The problem at this site is one of mixed chemistry. The target offers a helical surface where greasy side chains (isoleucine, valine, leucine) sit among lysines, an aspartate, an asparagine and a histidine, with loops of proline, threonine and more basic residues alongside. A binder has to cover the greasy patches without stranding the polar groups or crowding positive charge against positive charge. The target is a protein from Tanacetum cinerariifolium annotated as integrase catalytic region, CCHC-type zinc finger and aspartic peptidase, and the chain used here may be only one domain of it. The structures are models, and every effect on binding is a prediction computed from them, not a measurement.

Target sequence: MAIMAENFIAAGSKTRPPILEKGMYDSWKTRIVLYIRGKENGEMLKDSIDNGPYQFKQEIIVKYTDGITDICHPQRLKDLAGDDKLRYDSDIKVVNILLHGLLVDIYTLINHYQTAKQIWDRVNELMEGTEMTKKE

Starting binder, a 78-residue minibinder: SSERLRELARRFRLSPELYERLAEEAREAAEEAPEEELEEALRRIAEVYFPFAEELAEGGGGVYADIAEILLEFVREQ

A model of the two together, with the target as the first chain:
């Protein structure tokens, strides 16, 4: 596999997430939301930012091998199917989208946050503080 | 291999937490998928964790198969 950043730069980045540029926070915020909503399952991706990650269910009910007896246990990764799996995958995809849209110095300040909501809120907090200072 | 997977994760800025989730999901796939379905399962995992791979790879085609091969090597070394 060849990951050739130089060729990609020369061809442009039409499908890459918008990169946050200094002084362009309001524009970046709008552009990255539009980018996210344009992706497959975009509303689900946006939900990860607005409302946080898929939360594993504390109990799921499945049938025992007899097909009759109900068994309850906490939902595990291997139990994810259908929309639950899509929601879990969406959390991962949108975290990647946000982190790739950040400059390296901002990335290093926030790369320990685990969820899209945490990353989004922290970036907003950092950038809104900077913009408040500039407007003063 | 672990080395190849770590290099891939670095290039795509996969956070330490996402790296651990990727590793867990790959190992689980290796435990649960039939041998003939494992490469396809790993390919689908790669599409989730490396959503920009086609845009970053020159040519684009086959990149997820290449990533799936790296994941396959990783799990077989476990």
């Amino acid at each position: 596999m060849a990951i050739m950043a130089e060729n990609f730069i020369a061809a442009g980045s039409k499908t890459r997430p918008p990169i946050l540029e200094k002084g362009m926070y309001d524009s970046w915020k709008t552009r990255i939301v539009l980018y996210i909503r344009g992706k497959e399952n975009g509303e689900m991706l946006k939900d990860s930012i607005d409302n946080g990650p898929y939360q594993f269910k504390q109990e799921i009910i499945v049938k025992y091998t007899d097909g009759i007896t109900d068994i309850c246990h906490p939902q595990r990764l291997k139990d994810l199917a259908g929309d639950d799996k899509l929601r879990y995958d969406s959390d991962i995809k949108v975290v990647n989208i946000l982190l790739h849209g950040l400059l390296v110095d901002i990335y290093t300040l926030i790369n320990h946050y685990q969820t899209a909501k945490q990353i989004w809120d922290r970036v907003n907090e950092l950038m809104e503080g900077t913009e408040m200072t500039k407007k003063e | 291999s672990s080395e190849r997977l770590r290099e891939l994760a670095r290039r795509f800025r996969l956070s330490p937490e996402l790296y651990e989730r990727l590793a867990e999901e790959a190992r689980e796939a290796a435990e649960e998928a039939p041998e003939e379905e494992l490469e396809e399962a790993l390919r689908r995992i790669a599409e989730v964790y490396f959503p920009f791979a086609e845009e970053l790879a020159e040519g684009g085609g086959g990149v997820y198969a290449d990533i799936a091969e790296i994941l396959l090597e990783f799990v077989r070394e476990q």

In the starting model, the binder's helix 2 lies along the target's helices. Its L18 packs against the target's I92 and V95, E17 against Q114, and E25 forms a salt bridge with K85 while sitting close to D89, a like charge. The side chain of R13 hydrogen-bonds to the backbone of the target's L99 and L102. On helix 3, V48 and Y49 cover I92, and in the loop that follows, F52 rests against P17, N96, I97 and H100, with E55 hydrogen-bonded to T15. This design is the first parent.

The first candidate carries R21W and E25R, both on helix 2. It is predicted to impair binding badly, and the parent stays. In the parent, R21 makes only slight contact with the target's Y88, I92 and Q114, while E25 pairs with K85. The model finds no reliable placement for the mutated binder, so its new contacts can't be read. A likely contributor is charge: arginine at 25 puts a positive group where an acid had faced K85. The effect of the bulky tryptophan can't be separated from that.

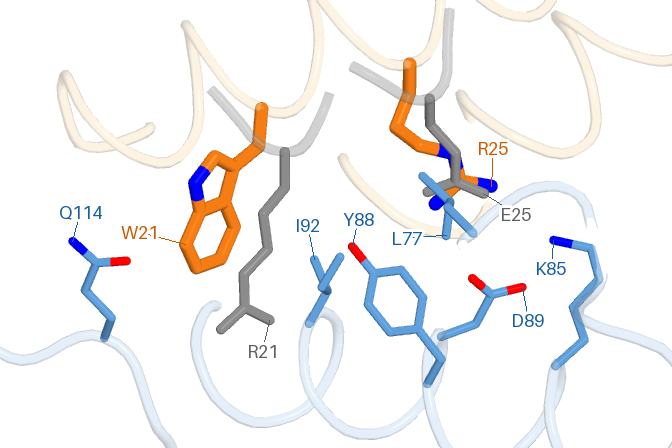
Close-up of R21W and E25R, with the old side chains gray, the new ones orange and the target's L77, K85, Y88, D89, I92 and Q114 blue. In every panel, a dashed line is a polar contact in that particular model; only those that persist from model to model count as bonds in the text.

The next candidate combines R11I on helix 1 with F52H in the loop after helix 3. Together they are expected to hurt binding, so the parent is unchanged. R11 has no steady contact to lose, whereas F52 packs against the target's P17, N96, I97 and H100. The new pose is again too uncertain to interpret. Histidine is smaller and more polar than phenylalanine, which may suit this partly greasy pocket less well, though R11I could also play a part.

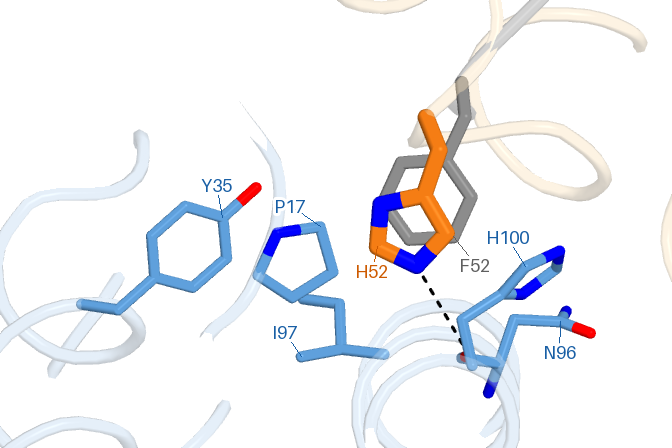
Close-up of F52H, with the target's P17, Y35, N96, I97 and H100.

R13G and F52P come together in the following candidate. Predicted affinity falls, and the parent is kept. Glycine has no side chain with which to replace R13's hydrogen bonds to the backbone of the target's L99 and L102, and proline takes away the aromatic ring that lay on P17, N96, I97 and H100. Either loss could matter. The model gives no trustworthy pose to show which does.

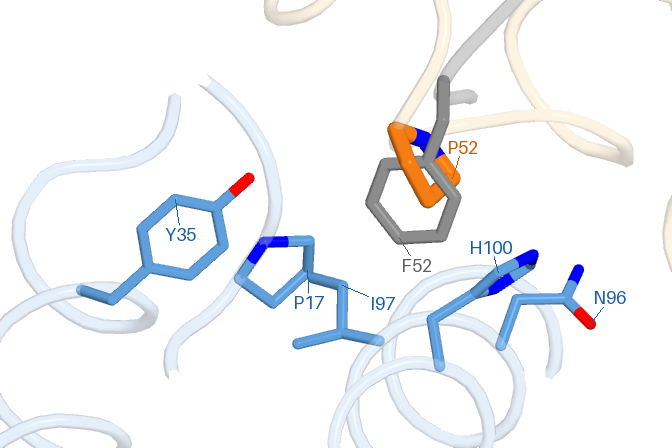
Close-up of F52P, with the target's P17, Y35, N96, I97 and H100.

At position 18 on helix 2, L18I is tried alone. It is predicted to improve binding, and this candidate becomes the parent. Leucine packs against the target's I92 and V95, and so does isoleucine. The two side chains are equally greasy and differ only in shape, so the listed contacts don't explain the gain.

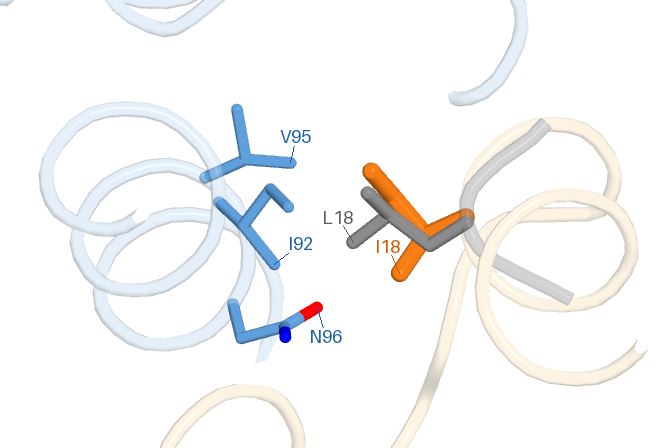
Close-up of L18I, with the target's I92, V95 and N96.

Position 18 changes again in a candidate with E17T and I18Q. The pair is expected to enhance affinity, and it is carried forward as the new parent. T17 still packs against the target's Q114, now without a negative charge. I18 had covered I92 and V95; Q18 keeps V95, gives up I92, and both packs against and hydrogen-bonds to N96. A polar side chain that can satisfy the target's asparagine is a plausible reason for the gain, but E17T arrived at the same time and may share in it.

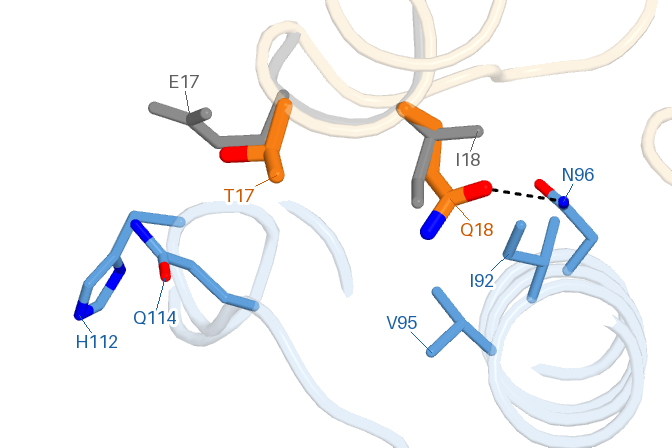
Close-up of E17T and I18Q, with the target's I92, V95, N96, H112 and Q114.

E28D on helix 2 and F52Y in the loop make up the next candidate. Binding is predicted to improve, and both mutations pass into the parent. E28 had only grazed the target's L77, and D28 has no steady contact at all. Y52 keeps the packing of F52 on P17, N96, I97 and H100, while elsewhere the backbone of Y49 loses a hydrogen bond to N96. Tyrosine preserves the aromatic ring and adds a hydroxyl, but the contacts don't show what that hydroxyl does, or how the credit divides.

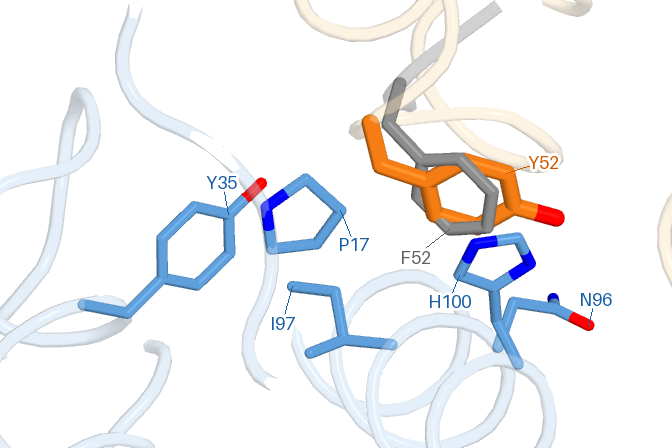
Close-up of F52Y, with the target's P17, Y35, N96, I97 and H100.

The next candidate changes one residue, E55Q, in the loop near the target's basic edge. Predicted affinity falls sharply, and the parent remains. In this parent, E55 hydrogen-bonds to and packs on the target's Y35 and forms a salt bridge with K39. Q55 has neither partner and packs on T15 instead. Glutamine is nearly the same size but uncharged, so the lost attraction to K39 is a reasonable explanation. Farther off, R21 also loses its contacts with Y88 and I92.

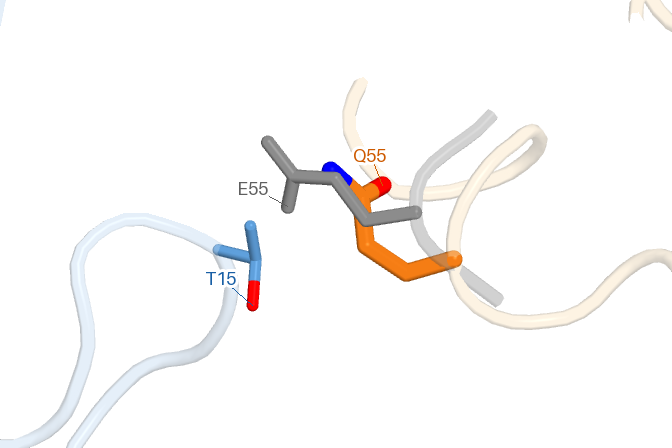
Close-up of E55Q, the old binder laid onto the new pose, with the target's T15.

R21V and E55T are paired in another candidate. It is predicted to impair binding severely, leaving the parent in place. R21 had hydrogen-bonded to the target's Y88 and packed on I92, and E55 had held Y35 and K39. Valine can't make R21's hydrogen bond, and threonine is both shorter than glutamate and uncharged. Those losses are likely causes, but the pose is unreliable and the two can't be weighed apart.

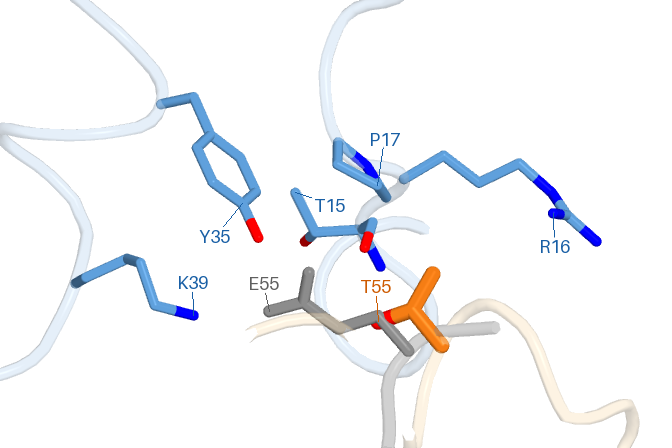
Close-up of E55T, the variant laid onto the earlier design's pose, with the target's T15, R16, P17, Y35 and K39.

On helix 3, V48T and Y49F are introduced together. Binding is expected to stay about the same, so the parent is retained. V48 packs on the target's D89, I92 and K93; T48 keeps the first two. F49 covers I92 just as Y49 did, which suggests that the tyrosine's hydroxyl adds little here. The backbone of R13 also gains a hydrogen bond to Y107, with no clear net benefit.

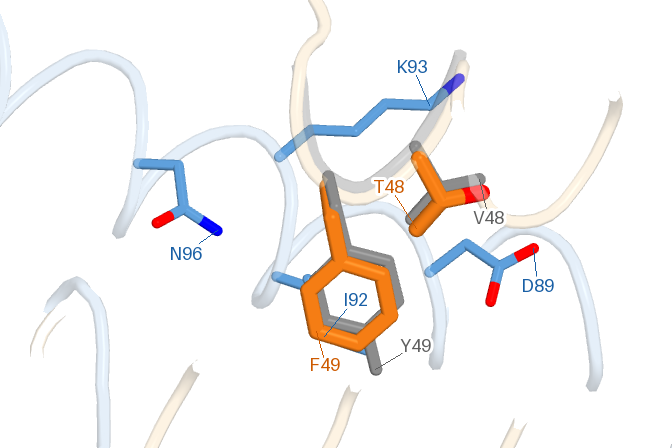
Close-up of V48T and Y49F, with the target's D89, I92, K93 and N96.

R13K and Y52F form the next candidate. It is expected to reduce affinity greatly, and the parent is not replaced. R13's side chain had hydrogen-bonded to the backbone of the target's L102 and packed on Y107; K13 only brushes Y107. F52 retains all of Y52's packing. The lost arginine hydrogen bond may therefore be part of the cause, but a role for the missing tyrosine hydroxyl can't be excluded. Q18 also loses its packing on N96, and R21 its contacts with Y88 and I92.

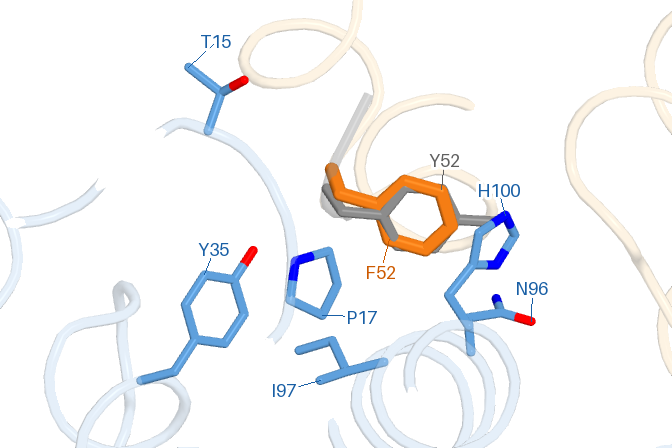
Close-up of Y52F, with the target's T15, P17, Y35, N96, I97 and H100.

In the next candidate, Q18N accompanies E55Q. The combination is predicted to impair binding strongly, and the parent stands. Asparagine, one carbon shorter than glutamine, no longer reaches the target's N96 and V95; its side chain hydrogen-bonds to the backbone of I92 instead. Q55 merely skims K14 and T15, without E55's hold on Y35 and K39. Loss of the negative charge at 55 again fits the drop, while the share due to Q18N is unknown.

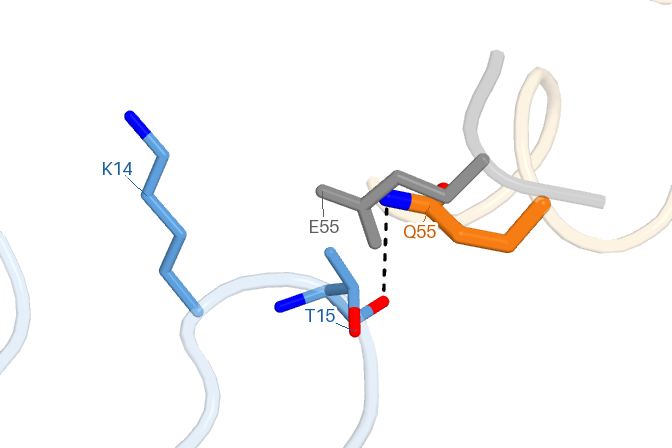
Close-up of E55Q, the old binder laid onto the new pose, with the target's K14 and T15.

E25R returns, this time with L56R. Predicted affinity drops by a large margin, and the parent holds. E25 now packs on the target's L77 in the parent; R25 forms a salt bridge with D89 but lies close to K85, a like charge. L56 had packed on P17, and R56 finds no steady partner. Exchanging a greasy contact for an unpaired charge is a likely cost, alongside the crowding near K85.

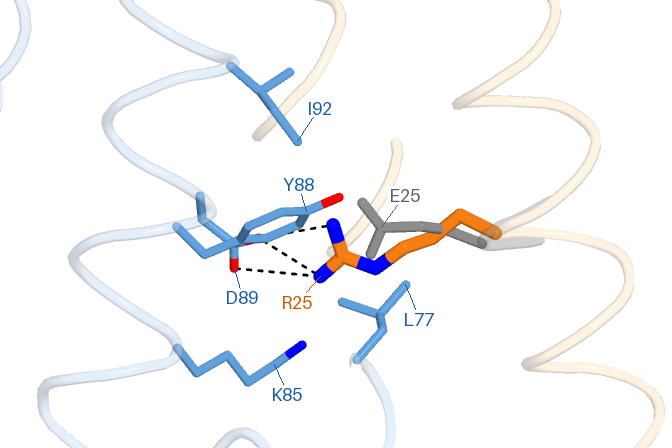
Close-up of E25R, with the target's L77, K85, Y88, D89 and I92.

Y52G is tested by itself. Binding is predicted to suffer heavily, and the parent is unaltered. Y52 packs on the target's P17, N96, I97 and H100; G52 leaves all four and makes only faint contact with Y35 and K39. The backbone of Y49 gains a hydrogen bond to N96, yet this doesn't compensate in the prediction. With no other mutation present, the result points to the missing aromatic side chain.

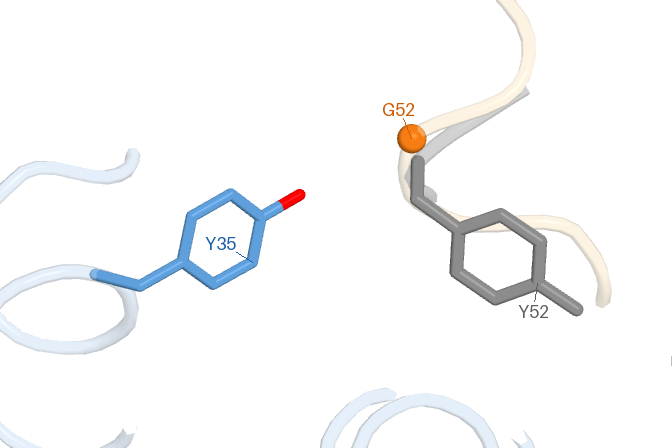
Close-up of Y52G, the old binder laid onto the new pose, with the target's Y35.

The following candidate has R13Y and E55D. It is expected to hurt binding a great deal, so the parent persists. Y13 still packs on the target's Y107 but lacks R13's hydrogen bond to the backbone of L102. D55 keeps the salt bridge with K39, yet loses Y35 and packs on T15 and R16. Aspartate has the right charge but a shorter reach, which may be part of the problem; R13Y may be the rest.

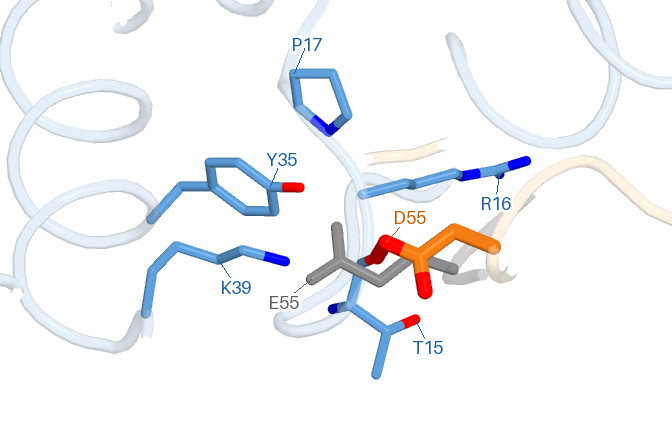
Close-up of E55D, with the target's T15, R16, P17, Y35 and K39.

E25D on helix 2 is joined by P51M in the loop. The prediction is a large loss of affinity, and the parent carries on. E25 packs on the target's L77, while P51 packs on K93 and I97 and hydrogen-bonds to K39 through its backbone. The mutated binder has no dependable pose, so the contacts don't reveal which change does the damage.

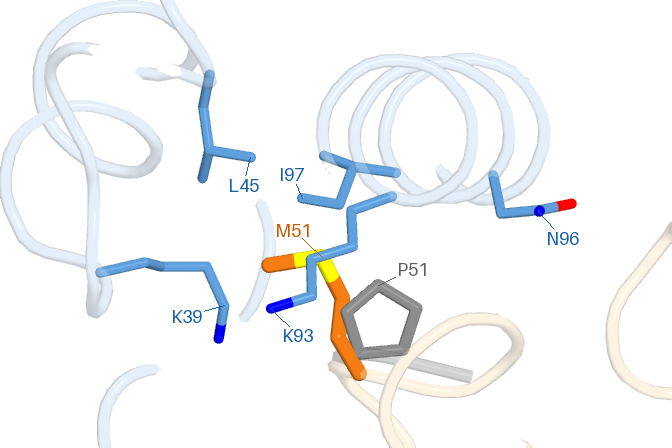
Close-up of P51M, the variant laid onto the earlier design's pose, with the target's K39, L45, K93, N96 and I97.

R13F and Y52V are made together. This candidate is predicted to impair binding, and the parent is kept. F13 packs on the target's L99, H100 and Y107 but gives up the hydrogen bond to L102's backbone. V52 holds P17 and H100 and loses N96 and I97, as expected of a smaller side chain with no ring. Q18 also loses its hydrogen bond to N96. Added greasy contact at 13 doesn't offset these losses in the prediction.

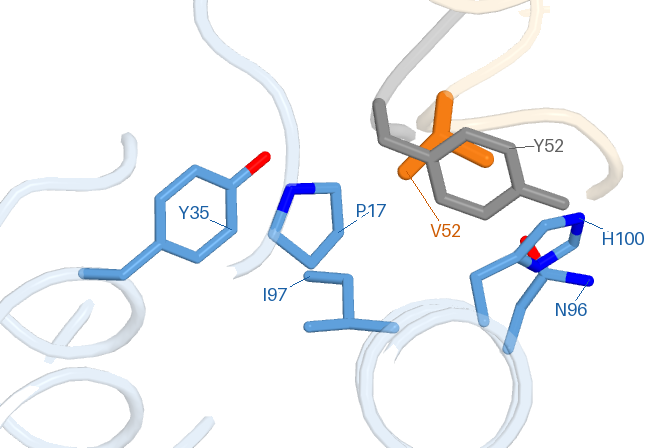
Close-up of Y52V, with the target's P17, Y35, N96, I97 and H100.

The overall best is therefore the parent carrying E17T, L18Q, E28D and F52Y, with a large predicted improvement over the starting design and a confidently modelled interface.

Final binder: SSERLRELARRFRLSPTQYERLAEEARDAAEEAPEEELEEALRRIAEVYFPYAEELAEGGGGVYADIAEILLEFVREQ

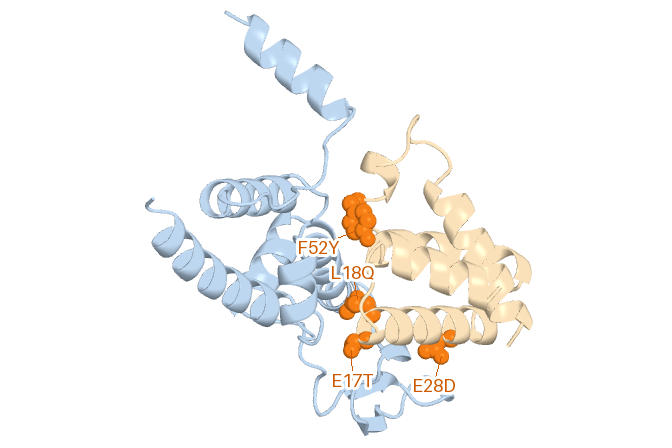
The whole final complex, target pale blue and binder pale orange, with the side chains that differ from the start as orange spheres.

What the predictions favor is a binder that matches this target's mixed surface residue by residue. Position 52 wants a large aromatic side chain against P17, N96, I97 and H100: glycine alone is costly, and histidine, proline and valine fare poorly in company. Tyrosine looks preferable to phenylalanine, though never in isolation. Position 55 wants glutamate, with both the charge for K39 and the length for Y35; glutamine alone is a large loss, and threonine and aspartate fail in pairs.

Position 18 favors glutamine, which reaches N96, although its gain came with E17T. Arginine at 13 is best kept for the backbone of L102, since glycine, lysine, tyrosine and phenylalanine all accompany losses, each beside a second mutation. The same caution applies to keeping R21, E25, P51 and L56. Positions 48 and 49 look more forgiving, with modest side chains over I92 sufficing. Above all, avoid placing positive charge near K85, removing the negative charge facing K39, or leaving the pocket around I97 without an aromatic ring.